# Designing a minibinder for an AraC family ligand binding domain

The target is an AraC family ligand binding domain-containing protein from Chloroflexota.

Target sequence: MKRYTISDLGSEGPEHVASGLVPGKYIARGALSFHRVGMRTHSEGNHVHDDAEIFVIMQGQGEIEIDGRREPLHAGEVLVIEPGEEHYIIGDPEHPIINLWFHCGNERHPAQQGEA

Starting binder: MSYVDIDEVFRALEIFEKLKAEEGEVSKSKLIKAFKNYSRPTRDFVLDALEKAGMIVSDDEENQ

Computed backbone of the complex, before any changes:
């Protein structure tokens, strides 16, 4: 897993910085998710996939669990979840997370609102 | 087939953060103007996300 801020990816001149730092250039699907409780997402476990995923923490704070380790999350952070990394969000009811997530790749796909 | 360019998404999100820092509240009309040079799919994706997140003020209020 790699960690950036929105400024790291969006403010470095006219060059395509995000596409040089994340796997892929296009969004395959994405949506907002809201984490208002202190429970881990995907309670059944084994949440992993073979495409890259990006989390943009729009608001709030909490934790990400990535391959069995927990790290903090704060608003303005961008997480690049590499293919094959098992990942979950743990919300904080006092500071609910709003997460803009999307999957990315080098192939063009219609933009879609995905399943949570 | 439309697609959303991740470079444009992050540039748009950074513009939003700058406007919010400068003005406290950011209107939809201001973002439409700021995003005019991005592709329509990118503008739609980012604006929809910001609206659903409750992070922009509506332009349907009467001008004061």
């Amino acid at each position: 897993m790699k960690r950036y801020t929105i400024s790291d990816l969006g403010s470095e001149g006219p060059e395509h910085v995000a596409s040089g730092l994340v796997p892929g250039k296009y969004i395959a699907r994405g949506a907002l998710s809201f984490h208002r409780v202190g429970m881990r997402t995907h309670s059944e476990g084994n949440h992993v996939h073979d495409d890259a995923e990006i989390f943009v923490i729009m608001q709030g704070q909490g934790e990400i669990e990535i391959d069995g380790r927990r790290e903090p999350l704060h608003a303005g952070e961008v997480l690049v979840i590499e293919p094959g990394e098992e990942h979950y969000i743990i919300g904080d009811p006092e500071h609910p997370i709003i997460n803009l997530w999307f999957h990315c790749g080098n192939e063009r796909h219609p933009a879609q609102q995905g399943e949570a | 087939m439309s697609y959303v360019d991740i470079d444009e998404v992050f540039r748009a999100l950074e513009i939003f953060e700058k406007l919010k820092a400068e003005e406290g509240e950011v209107s939809k009309s201001k973002l439409i103007k700021a995003f005019k040079n991005y592709s329509r799919p990118t503008r739609d994706f980012v604006l929809d996300a910001l609206e659903k997140a409750g992070m922009i003020v509506s332009d349907d209020e009467e001008n004061q």

All structures and effects described here come from computation, with changes judged by interface scores and not by experiment.

## The first helix and the N-terminal loop

Round 1 tries Phe10Asp/Met55Leu, and predicted binding is far weaker. In the starting binder, Phe10 sits in the first helix against the target's Leu9, Ala18, Ile54, Val56, Val78 and Phe102, while Met55, in a loop, meets target Met58. The variant cannot be placed reliably on the target. Putting a charge among hydrophobic side chains is a likely cost, although Leu55 may contribute. The starting sequence remains the working design.

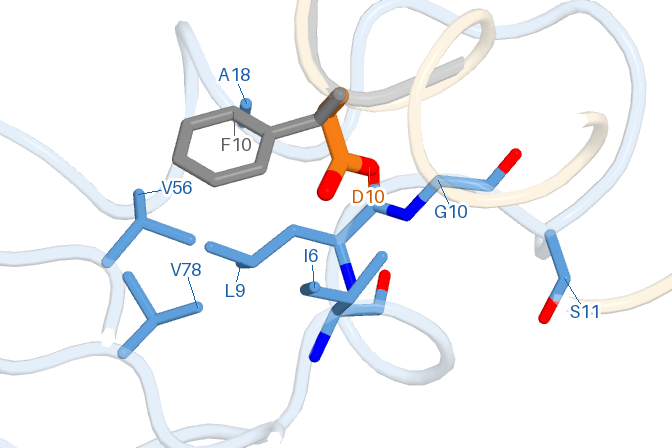
Phe10Asp laid onto the earlier pose near target Leu9, Ala18, Val56 and Val78, with the old side chain gray, the new one orange and target residues blue. Throughout, dashed lines are the polar contacts of just the one model drawn; the text goes by what most predictions agree on, which may be fewer bonds.

In round 2, Tyr3Phe/Arg11Met/Leu13Met gives a much poorer predicted binder and is dropped. The binder's Tyr3 lies against target Tyr26 and Arg108, Arg11 grazes target Gly10 and Gly13, and Leu13 rests on target Ile6, Val56 and Met58. Again no dependable pose emerges, so the contacts cannot show which change is responsible.

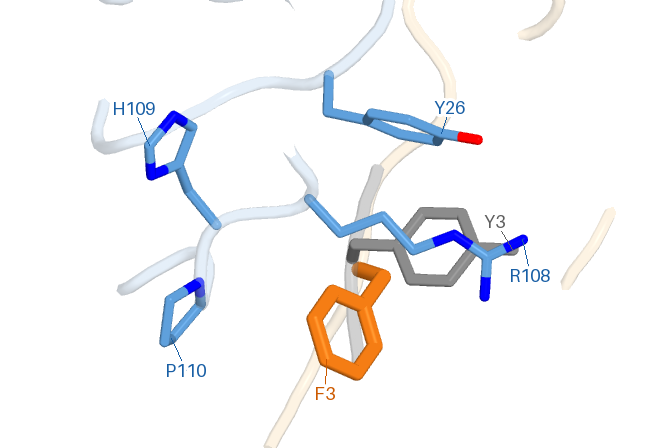
Tyr3Phe beside target Tyr26, Arg108, His109 and Pro110.

Round 3 introduces Val4Pro/Arg11His, which is superior by the score. Like valine, Pro4 touches target Ile27 and shares a backbone hydrogen bond with it. His11 reaches target Gly10 more firmly than arginine, bonding to its backbone. Binder Tyr3 also gains contact with target Ile27 and Ala28, and a backbone bond to Arg108. Proline may steady the loop while histidine fits a shallow surface, but their effects cannot be separated. Both enter the working design.

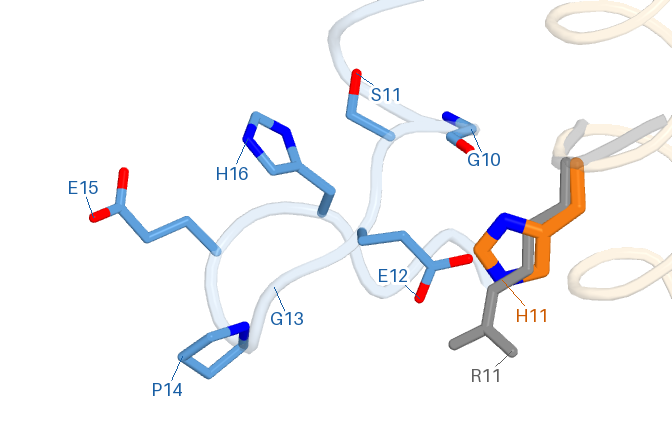
Arg11His next to the target stretch from Gly10 to His16.

## The third helix and the loop at the N-terminus

Ser2His/Ala53Val, in round 4, is expected to hurt. His2 settles against target Arg108 and His109, which serine only brushes. In the third helix, Val53 adds target Leu32 and Phe34 to alanine's contact with Ile98. However, binder Ala49 trades target Leu100 for Leu32, and binder Glu14 loses target Ser11. The extra bulk may shift the binder instead of filling a gap. Neither change is kept.

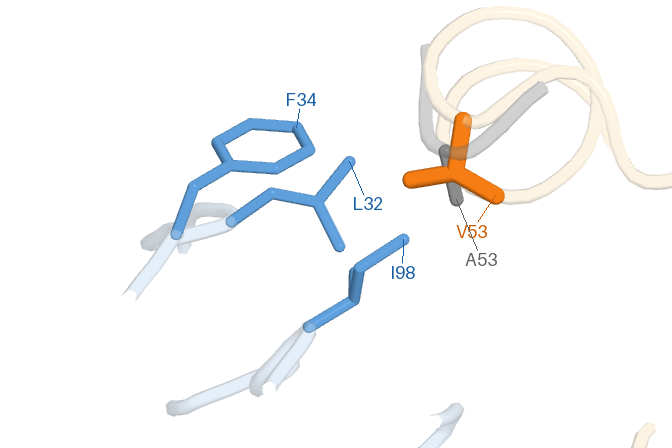
Ala53Val among target Leu32, Phe34 and Ile98.

Round 5 tests Tyr3Leu/Ala53Thr and leaves predicted binding about the same. Leu3 keeps the backbone bond to target Arg108 and most of tyrosine's neighbors, giving up Ala28 and His109. Thr53 touches target Leu32 as well as Ile98. Position 3 seems not to need an aromatic ring, unless the two effects cancel. The working design stands.

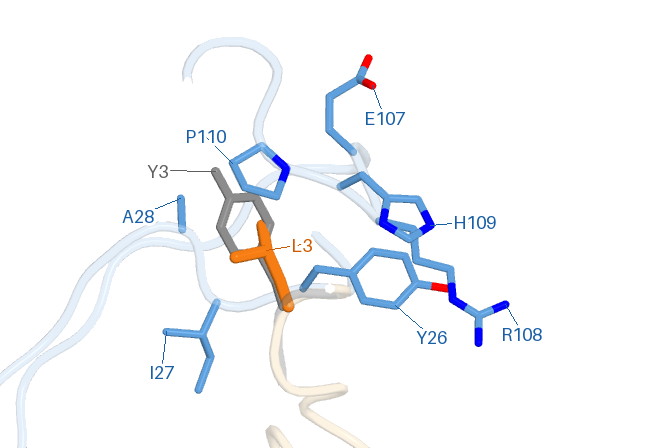
Tyr3Leu with target Tyr26 to Ala28 and Glu107 to Pro110.

## Positions along the helices

With Met1Ser/Glu14Tyr/Leu19Ile, round 6 yields a better predicted binder. Tyr14 keeps glutamate's contacts with target Ser7, Gly10 and Ser11, and exchanges Ile6 for Glu12. The binder's His11 gains a bond to the backbone of target Ser11, and its Lys18 meets target Glu12. Position 1 only skims the target, and position 19 makes no lasting contact before or after. Tyr14 is thus the likeliest contributor, perhaps because a flat ring suits this run of small residues. All three are carried forward.

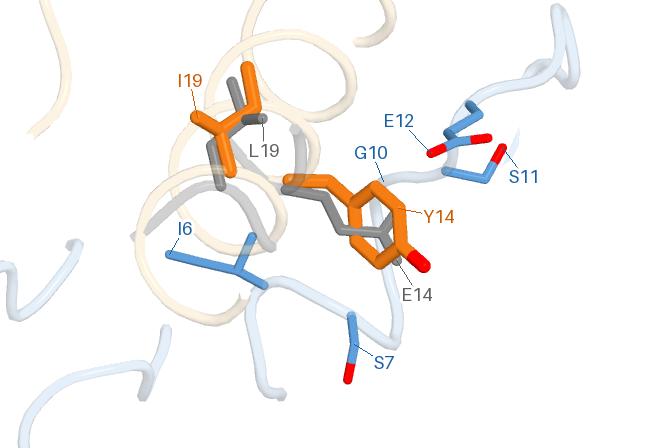
Glu14Tyr and Leu19Ile, shown with target Ile6, Ser7, Gly10, Ser11 and Glu12.

Round 7, Lys18Leu/Lys20Pro/Ala49Ile, is inferior by the score and is set aside. Leu18 gives up lysine's salt bridge to target Glu12. Position 20 stays clear of the target, but proline can disrupt a helix. Ile49 adds target Leu32 to alanine's contact with Leu100, while binder His11 loses its bond to target Ser11. The added packing apparently fails to compensate, and may itself crowd the interface.

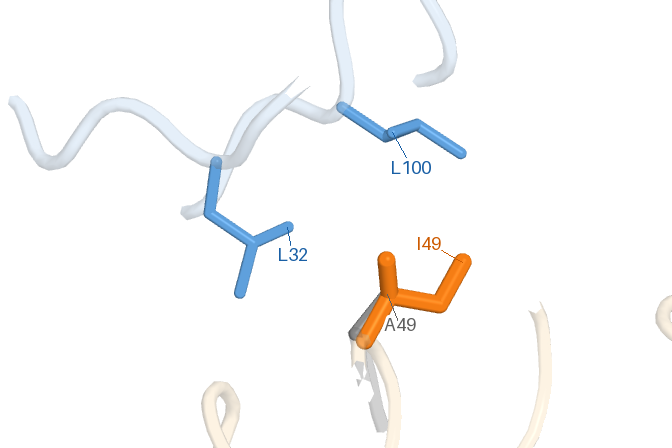
Ala49Ile facing target Leu32 and Leu100.

Predicted binding is far weaker for Tyr14Leu/Ala53Gln/Met55Ala in round 8. Beforehand, Tyr14 covers target Ser7 and Gly10 to Glu12, Ala53 meets target Ile98, and Met55 meets target Met58. Afterward there is no trustworthy pose. Glutamine may be too large and polar beside Ile98, and alanine too short to reach Met58. The working design is retained.

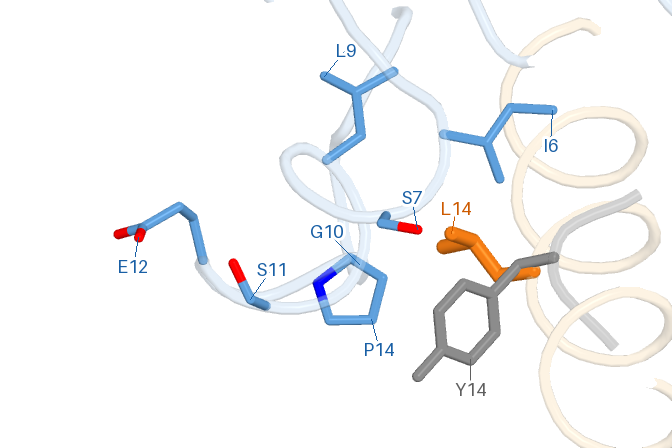
Tyr14Leu near target Ile6, Ser7, Leu9 to Glu12 and Pro14.

## The first helix against the target's N-terminal region

Round 9 makes Phe10Tyr/His11Ser, a much poorer predicted binder that is discarded. Tyr10 keeps target Leu9, Val78 and Phe102, but leaves Ala18 and Val56 and reaches Val22. Ser11 preserves histidine's bonds to the backbone of target Ser11 and Gly13, while losing the one to Glu15 and the packing on Gly10 and Ser11. A hydroxyl in a hydrophobic site and a smaller side chain next door could both be costly.

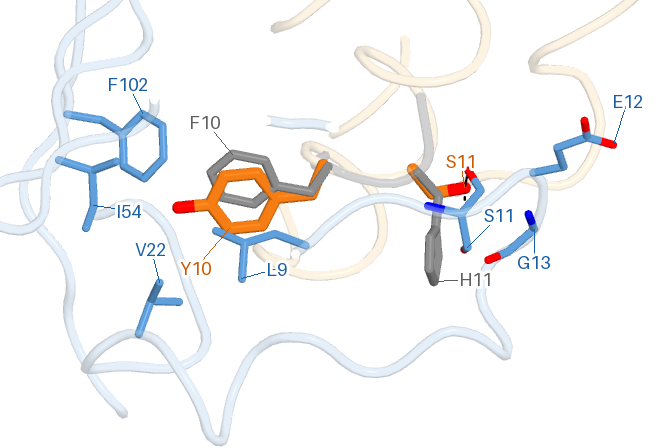
Phe10Tyr and His11Ser with target Leu9, Ser11, Gly13, Val22 and Phe102.

In round 10, Asp7Asn/Glu17Asp is expected to hurt. Binder Asp7 bonds to target His16, Ser19 and the backbone from Val17 to Ser19, and forms a salt bridge with Lys25. Neutral asparagine retains only the backbone bonds to Ala18 and Ser19, now lying against Pro14 and Val17. Asp17, shorter than glutamate, scarcely reaches target Ile6. Either loss could matter, and the working design keeps its residues.

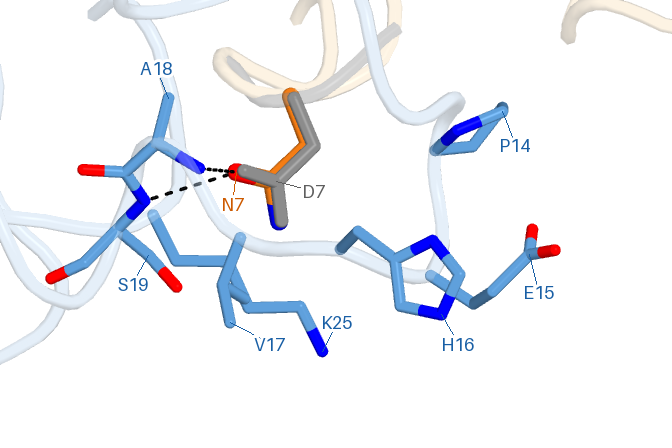
Asp7Asn beside target Pro14 to Ser19 and Lys25.

Val9Ile/His11Arg weakens predicted binding in round 11. Ile9 adds target Phe102 to valine's contact with Ile27. Arg11 bonds to the backbone of target Pro14 and Glu15, abandoning histidine's contacts with Gly10, Ser11 and Gly13. The binder's Asp5 and Asp7 both lose their salt bridges to target Lys25, suggesting that the helix sits a little differently. The pair is not adopted.

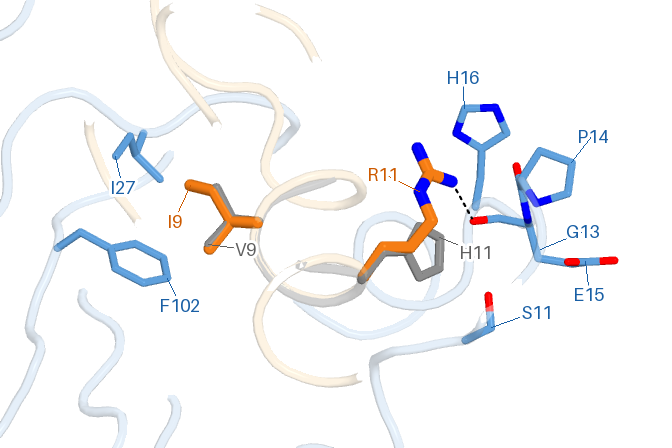
His11Arg and Val9Ile with target Ser11, Gly13 to His16, Ile27 and Phe102.

## The N-terminal loop and the face of the first helix

Round 12 combines Tyr3Arg/Tyr14Leu and is roughly level by the score. Arg3 preserves the backbone bond to target Arg108 and adds a bond to the backbone of Glu107. Leu14 keeps target Ser7, Gly10 and Ser11, swapping Glu12 for Ile6. Since leucine is tolerated here, the drop in round 8 more likely involves position 53 or 55. The working design stays.

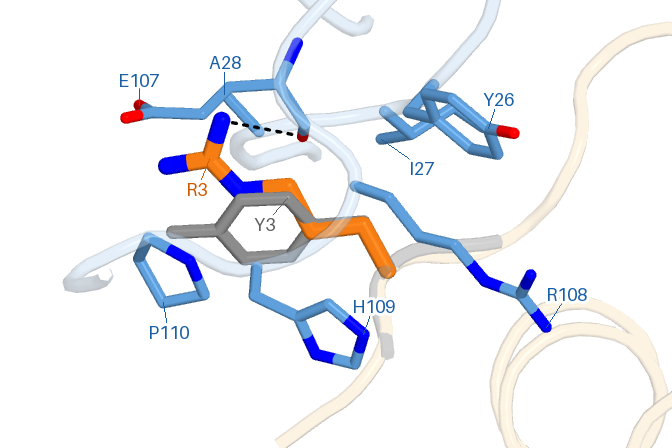
Tyr3Arg with target Tyr26 to Ala28 and Glu107 to Pro110.

Ser2Gln/Tyr14His, in round 13, makes little predicted difference and is not taken up. Gln2 loses serine's contact with target Arg108. His14 covers only target Gly10 and Ser11, while binder Ser1 and Asp5 gain contacts with target Tyr26 and Lys25, respectively. Position 14 appears to accept several uncharged side chains.

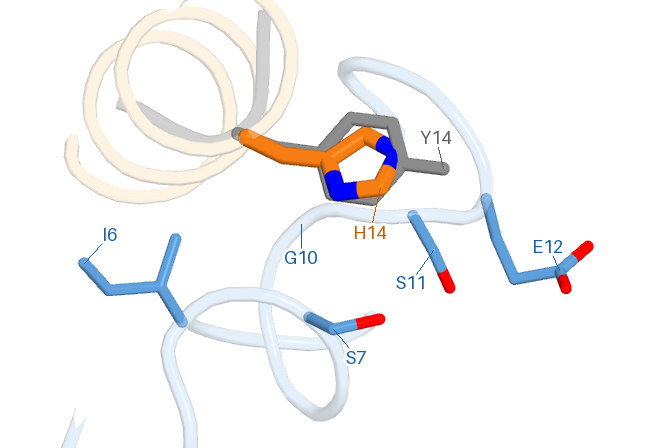
Tyr14His beside target Ile6, Ser7, Gly10, Ser11 and Glu12.

Round 14 tries Pro4Val/Glu17Asp, and the result is a poorer predicted binder. Val4 holds target Ile27 as proline does, but binder Tyr3 loses target Ile27 and Ala28, and binder Asp7 loses its salt bridge to Lys25. Asp17 again falls almost out of reach of target Ile6. A looser loop or the shorter acid could explain this, so neither alone can be blamed. Pro4 and Glu17 remain.

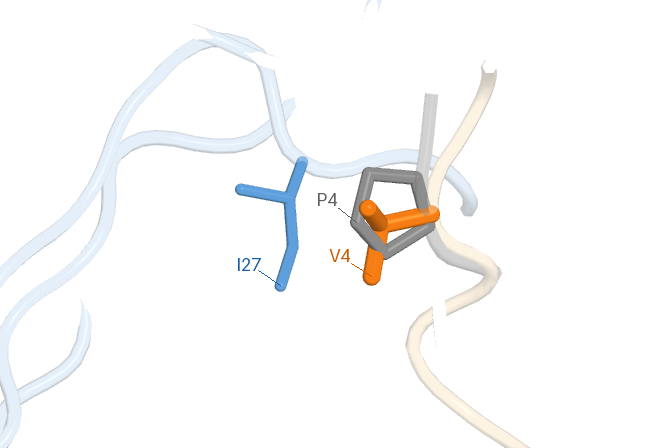
Pro4Val against target Ile27.

For round 15 the change is Ser2Gly/His11Arg, which is inferior by the score. Gly2 lets go of target Arg108. Arg11 again leaves target Gly10 and Ser11 to lie against Pro14, and binder Asp5 loses its salt bridge to Lys25. Together with rounds 3 and 11, this suggests that histidine fits better than arginine, although the exchange is never tested alone. The working design is unchanged.

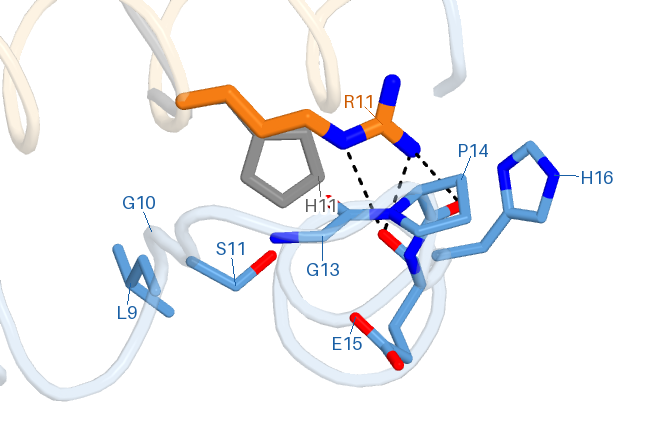
His11Arg near target Leu9 to Ser11 and Gly13 to His16.

## The first helix at the hydrophobic patch

Round 16 brings Tyr3Leu/Phe10Leu, and predicted binding is stronger. Leu3 touches target Tyr26, Glu107 and Arg108, without tyrosine's backbone bond. Leu10 contacts only target Val17, in place of phenylalanine's Leu9, Ala18, Val56, Val78 and Phe102. Binder Asp7 and His11 gain packing on target Ala18 and Pro14, respectively, though Asp7 loses several polar contacts. The contacts do not explain the gain. Leu3 was part of a neutral result in round 5, which points tentatively to Leu10 letting the helix settle differently. Both join the working design.

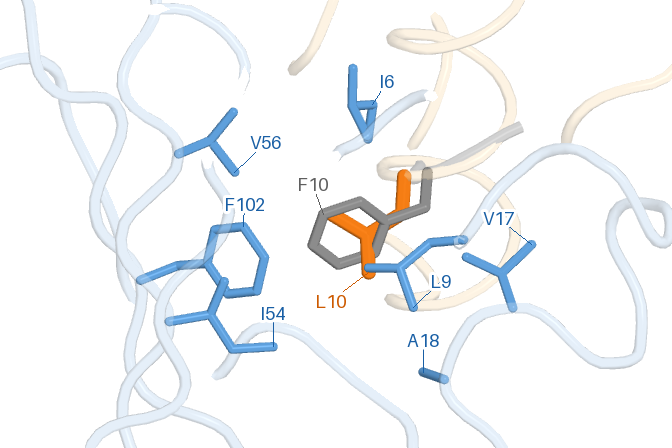
Phe10Leu among target Ile6, Leu9, Val17, Ala18, Ile54, Val56 and Phe102.

In round 17, Ile6Leu/Asp7Ser is expected to hurt. Leu6 keeps isoleucine's backbone bond to target Lys25 and its contacts with Ala18, Phe102 and Cys104, but exchanges packing on Lys25 and Tyr26 for Ile54. Ser7 loses aspartate's bond to the backbone of target Ala18 and only grazes that loop. The altered shape at position 6 or the lost bond may be responsible, and neither change is kept.

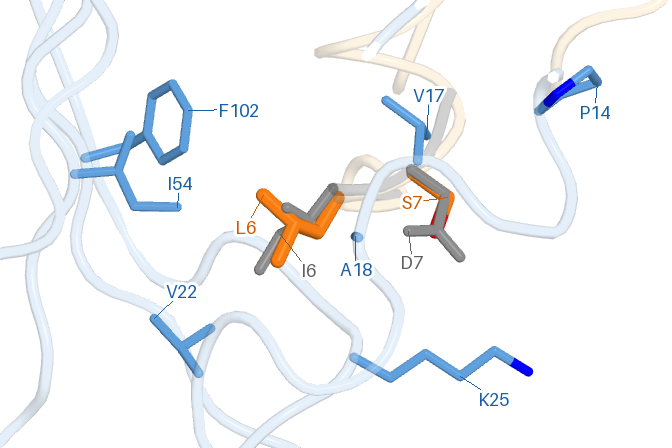
Ile6Leu and Asp7Ser with target Val17, Ala18, Lys25, Ile54 and Phe102.

## The complete interface

The best design is the one from round 16, carrying Met1Ser/Tyr3Leu/Val4Pro/Phe10Leu/Arg11His/Glu14Tyr/Leu19Ile. It is a far better predicted binder than the start, and its interface is modelled with confidence.

Final binder: SSLPDIDEVLHALYIFEKIKAEEGEVSKSKLIKAFKNYSRPTRDFVLDALEKAGMIVSDDEENQ

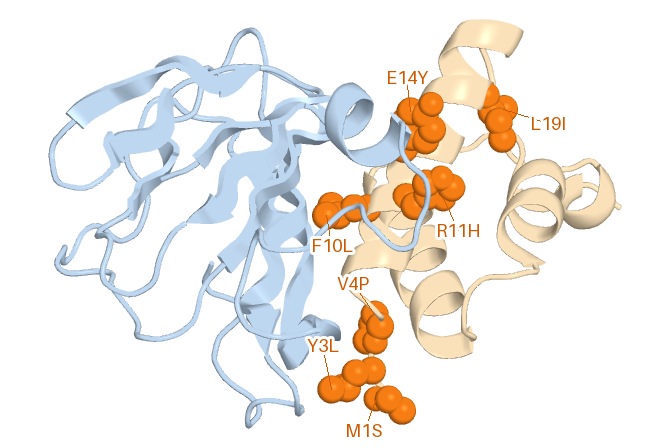
The whole final complex, with the target pale blue, the binder pale orange and side chains that differ from the start as orange spheres.

The predictions favor a binder whose Pro4 and Ile6 pair through their backbones with target Ile27 and Lys25. Hydrophobic side chains carry much of the remaining interface: binder Ile6 against target Phe102 and Cys104, Val9 against Ile27, Leu13 against Ile6, Val56 and Met58, Phe45 against Ile27, Gly30, Leu100 and Phe102, and Met55 against Met58. Phe45 is never varied, so its role is inferred from contacts alone.

Around this core, the predictions favor aspartates at binder positions 5 and 7, serving target Lys25 and the Ala18 backbone. They also favor leucine at 10, histidine at 11 beside the target's Gly13 and Pro14, and glutamate at 17, long enough to reach target Ile6. Positions 3 and 14 are more permissive, and alanine suffices at 49 and 53.

The changes to avoid, all judged in combination with others, are a charge or hydroxyl at position 10, arginine at 11, replacement of Asp7 or Met55, a shorter side chain at 17, and isoleucine at 49 or valine or glutamine at 53. On this target, additional contacts alone do not make a better predicted binder.